# Antibody contacts with an Alteromonas TonB C-terminal domain-containing protein

Target, a TonB C-terminal domain-containing protein from Alteromonas: MKYAFLASVFTLLSFNVHAVDVFGAVEITHLSPEKAERIWEREKQVMPRSPKAMAMKSVRGCSVFKFDVTEEGKVKNLELVSSLPEAKHFKPVKKLIKGWDWKVIEGKAKANEQKLVRLDFCMNRESSESVEAQCKAQTQLACE

Starting antibody Fv, with VH and VL each numbered sequentially: VH: QVQLVQSGAEVKKPGASVKVSCKASGYTDDAYYVHWVRQAPGQGLEYMGWILVYNGNTNYAQKFQGRVTMTRDTSISTVYMEVRRLRSDDTAVYYCATVTPYRSVWGQGTLVTVSS VL: DIVMTQSPSSLSASVGDRVTITCRASQNVKINLHWYQHEPGKAPKLLIYAVYVLAGGVTSRFSGSGSGTDFTLTISTLQPEDFATYYCLQMKGATLTFGGGTKVDIK

Computed backbone of the complex, before any changes:
Amino acid sequence: MKYAFLASVFTLLSFNVHAVDVFGAVEITHLSPEKAERIWEREKQVMPRSPKAMAMKSVRGCSVFKFDVTEEGKVKNLELVSSLPEAKHFKPVKKLIKGWDWKVIEGKAKANEQKLVRLDFCMNRESSESVEAQCKAQTQLACE
Amino acid sequence: QVQLVQSGAEVKKPGASVKVSCKASGYTDDAYYVHWVRQAPGQGLEYMGWILVYNGNTNYAQKFQGRVTMTRDTSISTVYMEVRRLRSDDTAVYYCATVTPYRSVWGQGTLVTVSS
Amino acid sequence: DIVMTQSPSSLSASVGDRVTITCRASQNVKINLHWYQHEPGKAPKLLIYAVYVLAGGVTSRFSGSGSGTDFTLTISTLQPEDFATYYCLQMKGATLTFGGGTKVDIK
């Protein structure tokens, strides 16, 4: 069974008998602005990890955030605009986004930029390869 | 550069089946959905369903349950959509597409004509 | 199933006109509302996604607005290449539902 539902199943295991929850890297999708129009990018491009509070509760799903990156490179007006499952599960993501450092893309002038950004959190009981494929497919579905 | 290329036009009699192919190129992995949409003459766009190439899972719109089958062959990056027990009102242009909340790529369309 | 009701079904307009097309969803689709342009003989073309975000290469004459269940596509200054049929599309989950379409004809 490639895509076993894992919400109710987790166990410790050794390599010889039990499936272990495998977490994918957090997938980030920049919905707006389009790449050519972007002014600000994250200073560090490392894929974030799920916040500890979310990982401990096996939270999986997606969230879409709208926010401004100001002329000073600060995040303001951060709003969760949609999520699956409910919004309460993604409160730790606000802190994650507020912790990002921003730099101006080469050739662009500093200005306020509104961003629409989606974050996807995926896990299964199979493999790193499988969970990455699952997460890429998940990003192609709506995040309500 | 991603692209979808469909098989050529088909003429069929009522009661027959048609199988349209959709070959994908430029995709870096199989983790994508292929959607099928049709348009009958003088009508709007009508959604038929999807297949997830990675695992072959499908979901069909209620109208097409029991008459439509979607399959894939990952070795040649091709998906197939088959409509069985064709009727004259199945005459339409059939499109495959990779549609996400932010992007879409469409095949060129395949005209299927069902006439007695 | 989510029903998408699009209005008007057709309209006639002149080059230079401002055109407004509306779409109503039978339930809240949040930001999962998109607009397509469809010219005869061509594949559908994505114009706007997530209610208001212009797809790459789409002229700023097009804009989208709305929220929840009520959405609007606006063409600020109609050009000859804009005579086509326009569809709203909801994509909640994996299932897509198109509106009935709005044909924009030359007056």

All structures and binding changes here are computed predictions, unconfirmed by measurement.

## Contact loops of VL and VH

Design 1 is VL A55L/K92F. Ala55 grazes target Glu34, while Lys92 in CDR-L3 packs against target Glu144 and forms a salt bridge with it. Is predicted binding tighter, looser or the same?

Result: Much looser, so the starting antibody remains the working design. Leu55 still grazes Glu34, and Phe92 touches Glu144 without the salt bridge. An uncharged ring probably suits this acidic residue poorly, though the two mutations are not separated.

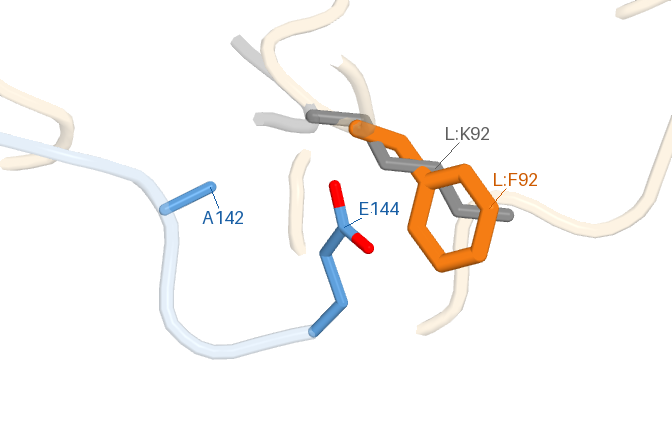
VL K92F beside target Ala142 and Glu144, with the old side chain gray, the new one orange and target residues blue. In every panel, a dashed line is a polar contact in that particular model; the description keeps to bonds found in a majority of the models.

Design 2 is VH Y33Q/Y54F. Tyr33 in CDR-H1 lies against target Ala137, Gln140 and Leu141, and Tyr54 in CDR-H2 against target Ala133. What would these mutations do to binding?

Result: It is predicted to weaken greatly, and the pair is dropped. The complex cannot be modelled reliably, so the new contacts are unknown. Losing the ring at 33 is a plausible cause, since Phe54 gives up only a hydroxyl.

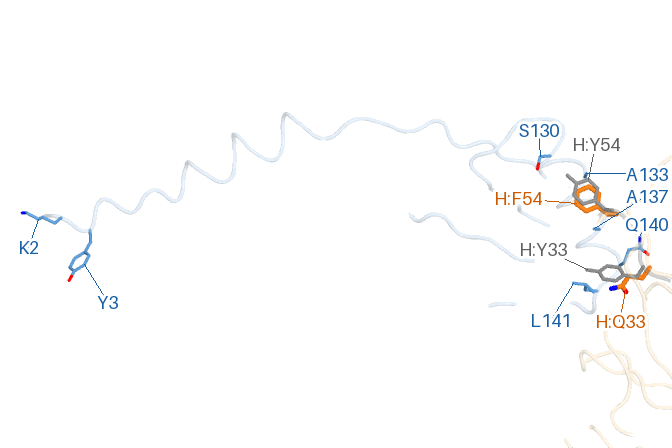
VH Y33Q/Y54F with target residues including Ala133, Ala137, Gln140 and Leu141.

## CDR-L2 and the first two VH loops

Design 3 is VL V29L/L54R. Val29 has no stable target contact, and Leu54 brushes target Glu34. Do these mutations reduce affinity?

Result: No, predicted affinity rises, and this becomes the working design. Leu29 makes no stable contact either, while Arg54 skims target Glu34 and Glu37. VH Leu52 loses target Ala137, and VL Tyr49 loses its hydrogen bond to Glu34. Charge attraction or altered loop packing might help, but the contacts do not explain the gain.

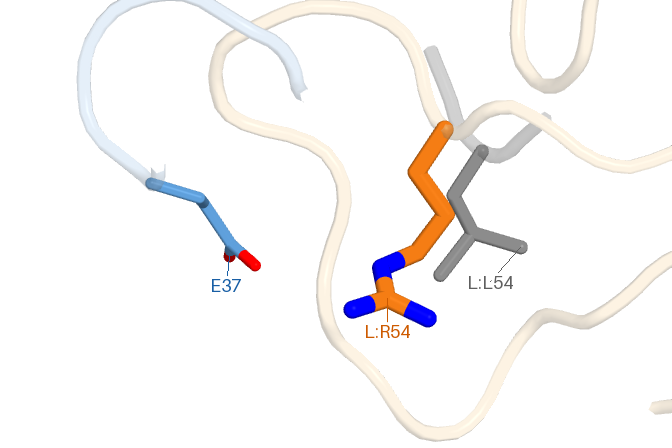
VL L54R beside target Glu37.

Design 4 is VH Y54M with VL G56N. Tyr54 rests on target Ala133, and Gly56 grazes target Glu34. Which binds more strongly, this or the working design?

Result: Neither; the predictions are about equal, and the working design stays. Met54 covers Ala133 and target Ala137, Asn56 still only grazes Glu34, and VL Tyr49 regains its bond to Glu34. A nonaromatic hydrophobic side chain appears sufficient against these alanines.

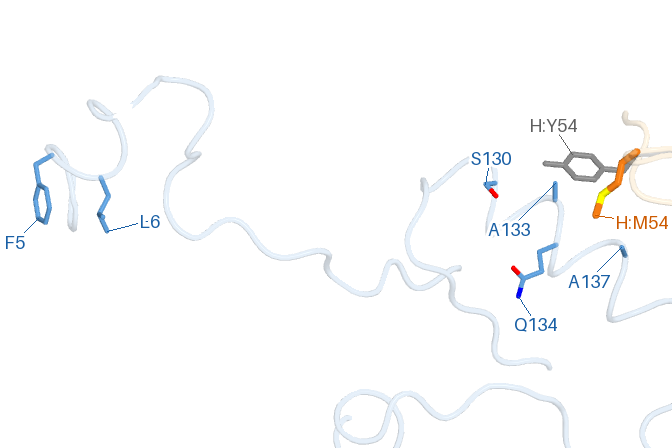
VH Y54M with target residues including Ala133, Gln134 and Ala137.

Design 5 is VH Y27L/D30N. Neither CDR-H1 residue touches the target consistently. Is the pair deleterious to binding?

Result: No, it is predicted to be roughly neutral and is not kept. Leu27 and Asn30 also lack stable contacts, which probably explains the tolerance.

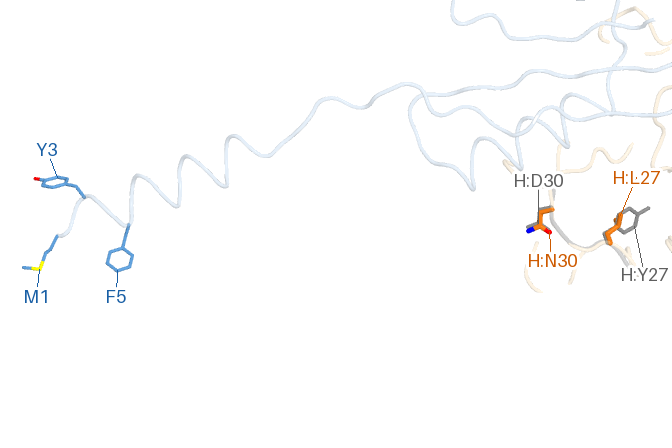
VH Y27L/D30N with target Met1, Tyr3 and Phe5.

## The target's C-terminal helix and tail

Design 6 is VH Y33W with VL Y52V. Tyr33 covers target Ala137, Gln140 and Leu141, while Tyr52 lightly touches target Lys66, Gln114 and Leu116. Tighter, looser or the same?

Result: Far looser in the prediction, so it is set aside. Trp33 keeps all three contacts and hydrogen-bonds to the Ala137 backbone, but Val52 has no stable partner and the pose shifts. Some contacts form elsewhere, while those to target Thr29, Val64 and the Leu31 backbone are lost. The larger ring, the shortened residue 52 or both may unseat the antibody.

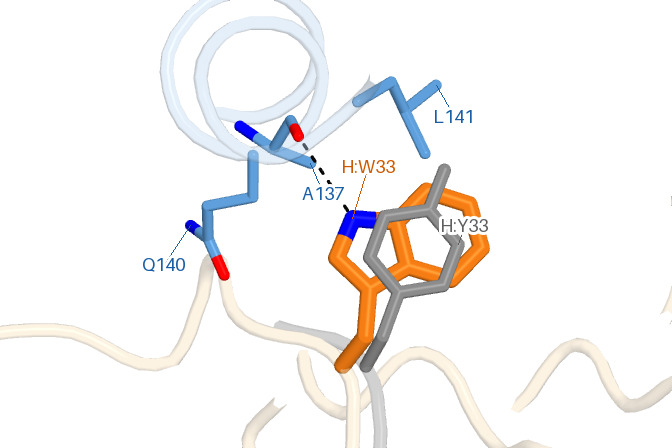
VH Y33W against target Ala137, Gln140 and Leu141.

Design 7 is VH D30Y with VL N32R. Asp30 has no stable contact, and Asn32 in CDR-L1 skims target Ala142, Cys143 and Glu144. Suppose both are introduced: what happens to binding?

Result: It is expected to weaken sharply, and neither is kept. Tyr30 finds no stable partner, and Arg32 packs against Glu144 without a salt bridge. VL Ile31 loses target Val64, and VL Val53 loses target Ser32. Arginine may be too bulky here despite its complementary charge.

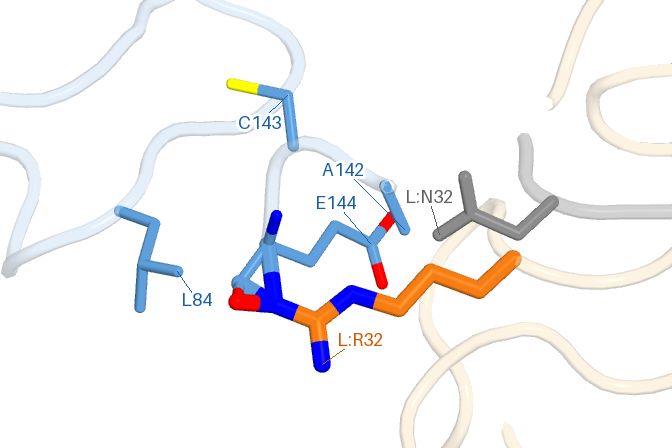
VL N32R with target Leu84, Ala142, Cys143 and Glu144.

Design 8 is VH Y54L with VL R54L. Tyr54 contacts target Ala133, and Arg54 grazes target Glu34 and Glu37. Does affinity fall?

Result: No, predicted affinity is about steady, and the working design is unchanged. VH Leu54 still covers Ala133, and VL Leu54 brushes only Glu34. Reversing L54R at no evident cost suggests that arginine is not essential to the gain in design 3, although the VH mutation could mask a loss.

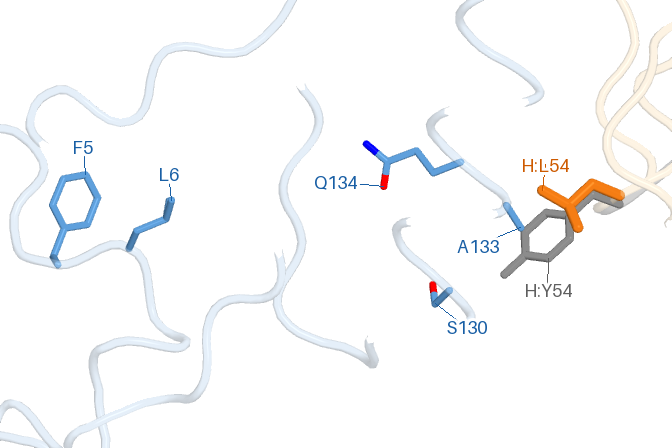
VH Y54L with target residues including Ser130, Ala133 and Gln134.

Design 9 is VH Y33V/Y54S. These tyrosines lie along the target helix, Tyr33 on Ala137, Gln140 and Leu141, and Tyr54 on Ala133. Does this or the working design bind more strongly?

Result: The working design, by a wide predicted margin, so it stays. Val33 reaches only Leu141, and Ser54 just brushes Ala137. VH Asp29 loses its salt bridge to target Lys136, and VH Ala31 and Pro101 lose their contacts with Gln140. The smaller side chains probably cover too little of the helix.

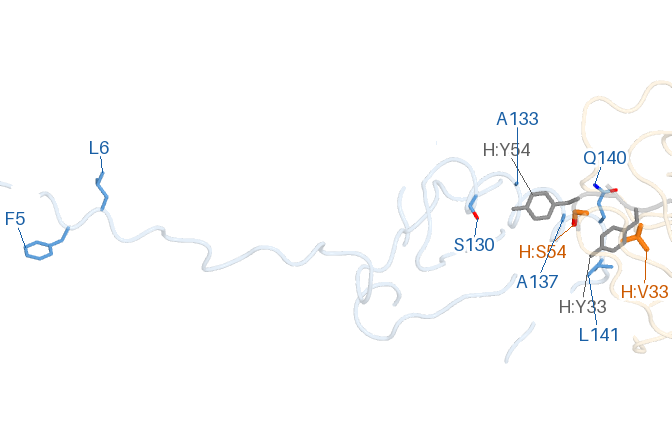
VH Y33V/Y54S with target residues including Ala133, Ala137, Gln140 and Leu141.

Design 10 is VH Y33N with VL G56E. Tyr33 spans target Ala137, Gln140 and Leu141, and Gly56 grazes target Glu34. Is this deleterious?

Result: Yes, severely so in the prediction, and it is discarded. Asn33 makes a backbone hydrogen bond with Gln140 but loses the ring's packing, and Glu56 has no stable contact. One polar bond probably cannot replace that surface, and Glu34 may also repel the new acid.

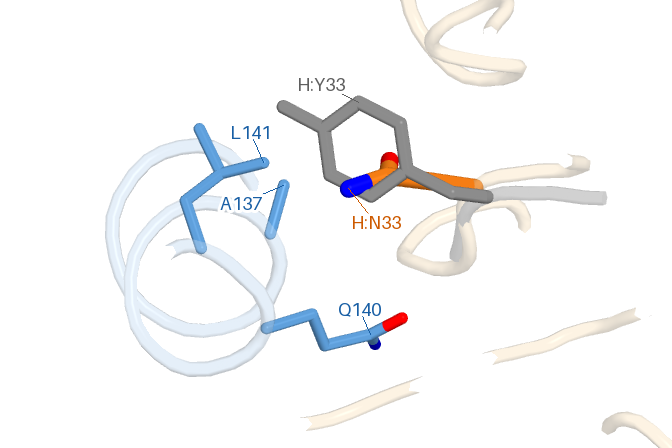
VH Y33N beside target Ala137, Gln140 and Leu141.

## CDR-L1, the CDR3 loops and their neighbours

Design 11 is VH G26I with VL I31F. Gly26 has no stable contact, while Ile31 packs against Val64 on a target strand. What is the verdict: tighter, looser or the same?

Result: Predicted binding is much looser, and the pair is dropped. Ile26 makes no stable contact, and Phe31 lies on target Val81 instead of Val64. The ring may not fit where isoleucine sits, or replacing glycine may strain CDR-H1.

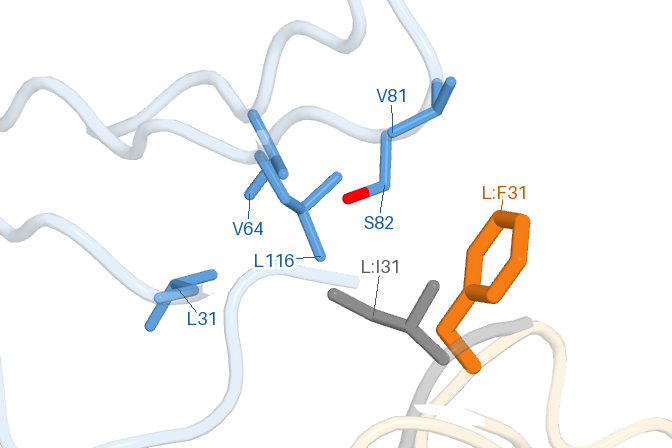
VL I31F with target residues including Val64, Val81 and Ser82.

Design 12 is VH A31L/T100N. Ala31 touches target Ala133 and makes a backbone hydrogen bond with target Gln140, which Thr100 in CDR-H3 also contacts. How would binding respond?

Result: It is predicted to weaken, so the working design stays. Asn100 still meets Gln140, but Leu31 has no stable contact. VH Asp30 and Tyr32 pick up helix contacts, while VH Asp29 loses its salt bridge and VH Tyr54 leaves Ala133. Leucine may be too large, forcing CDR-H1 to rearrange.

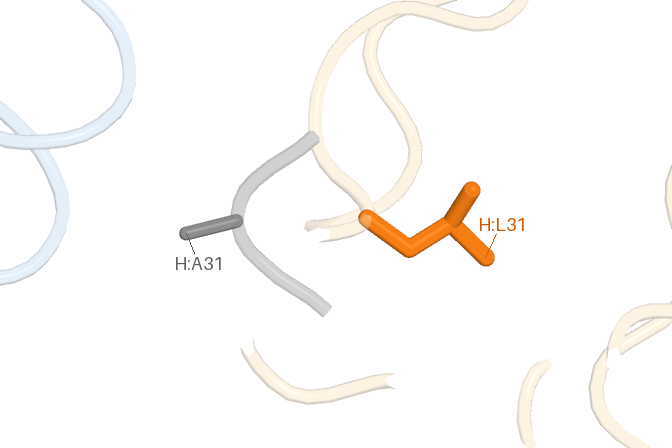
VH A31L, with the old binder laid onto the new pose and no target residue close enough to draw.

Design 13 is VH T100I with VL N32S. Thr100 packs against target Gln140, and Asn32 skims target Ala142, Cys143 and Glu144. Do these mutations lower affinity?

Result: No, computed affinity increases, and this becomes the working design. Ile100 keeps the Gln140 contact. Ser32 packs against Glu144 and forms hydrogen bonds with it, including through the backbone. VL Lys30 gains a backbone bond to Glu144, and VH Leu52 regains target Ala137. Small, polar serine may let the target's tail settle closer, though isoleucine could also contribute.

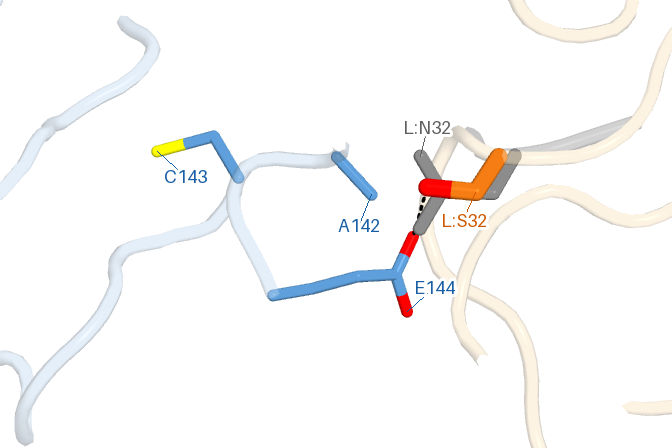
VL N32S beside target Ala142, Cys143 and Glu144.

Design 14 is VL Y52F/K92Y. Tyr52 lightly touches target Ser32, Lys66, Gln114 and Leu116, and Lys92 now packs against target Glu144 without a salt bridge. Which binds more strongly, this or the working design?

Result: The working design is predicted to be far stronger and is retained. Phe52 has no stable contact. Tyr92 touches Glu144, but VL Ser32 no longer packs there, and VL Lys30 loses target Ser82 and its backbone bond to Glu144. As in design 1, an uncharged ring may suit the acidic tail poorly, and the missing hydroxyl at 52 may also matter.

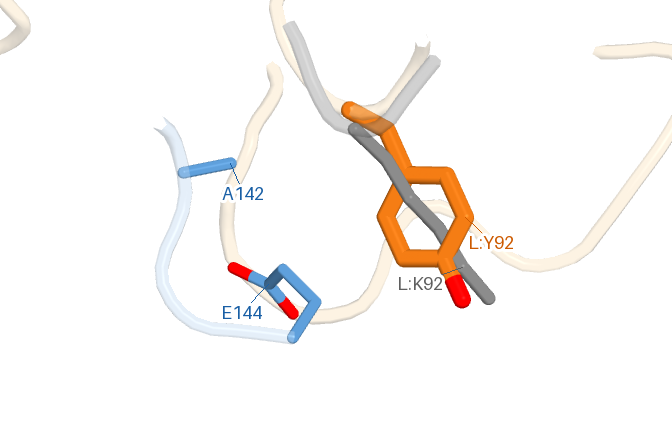
VL K92Y beside target Ala142 and Glu144.

## The interface as a whole

Design 13 is the best overall. It carries VH T100I and VL V29L/N32S/L54R and is predicted to bind far better than the starting antibody.

Final sequence: VH: QVQLVQSGAEVKKPGASVKVSCKASGYTDDAYYVHWVRQAPGQGLEYMGWILVYNGNTNYAQKFQGRVTMTRDTSISTVYMEVRRLRSDDTAVYYCATVIPYRSVWGQGTLVTVSS VL: DIVMTQSPSSLSASVGDRVTITCRASQNLKISLHWYQHEPGKAPKLLIYAVYVRAGGVTSRFSGSGSGTDFTLTISTLQPEDFATYYCLQMKGATLTFGGGTKVDIK

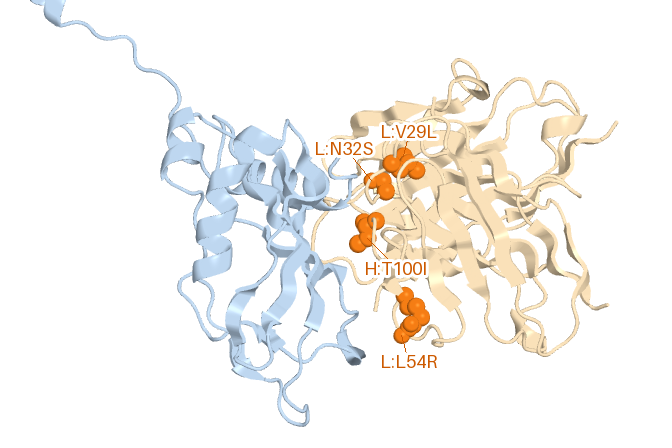
The final complex, with the target pale blue, the binder pale orange and side chains that differ from the start shown as orange spheres.

Because mutations came in pairs, preferences at single positions are inferences. Along the target helix from Ala133 to Leu141, the predictions favor tyrosine at VH 33, small alanine at VH 31 and Asp29 of VH opposite target Lys136. VH 54 accepts tyrosine, methionine or leucine, and isoleucine suits VH 100 beside target Gln140.

Around target Glu144, they favor small, hydrogen-bonding serine at VL 32, flanked by VL Lys30 and Lys92. On the target's strands, they favor keeping VL Ile31 on Val64, VL Tyr49 on Leu31, VL Val53 on Ser32 and VH Tyr102 on Thr29, with VL Tyr52 nearby.

The predictions argue against replacing VH Tyr33 or VL Tyr52, putting aromatic rings at VL 31 or 92, and adding bulk at VH 31 or VL 32.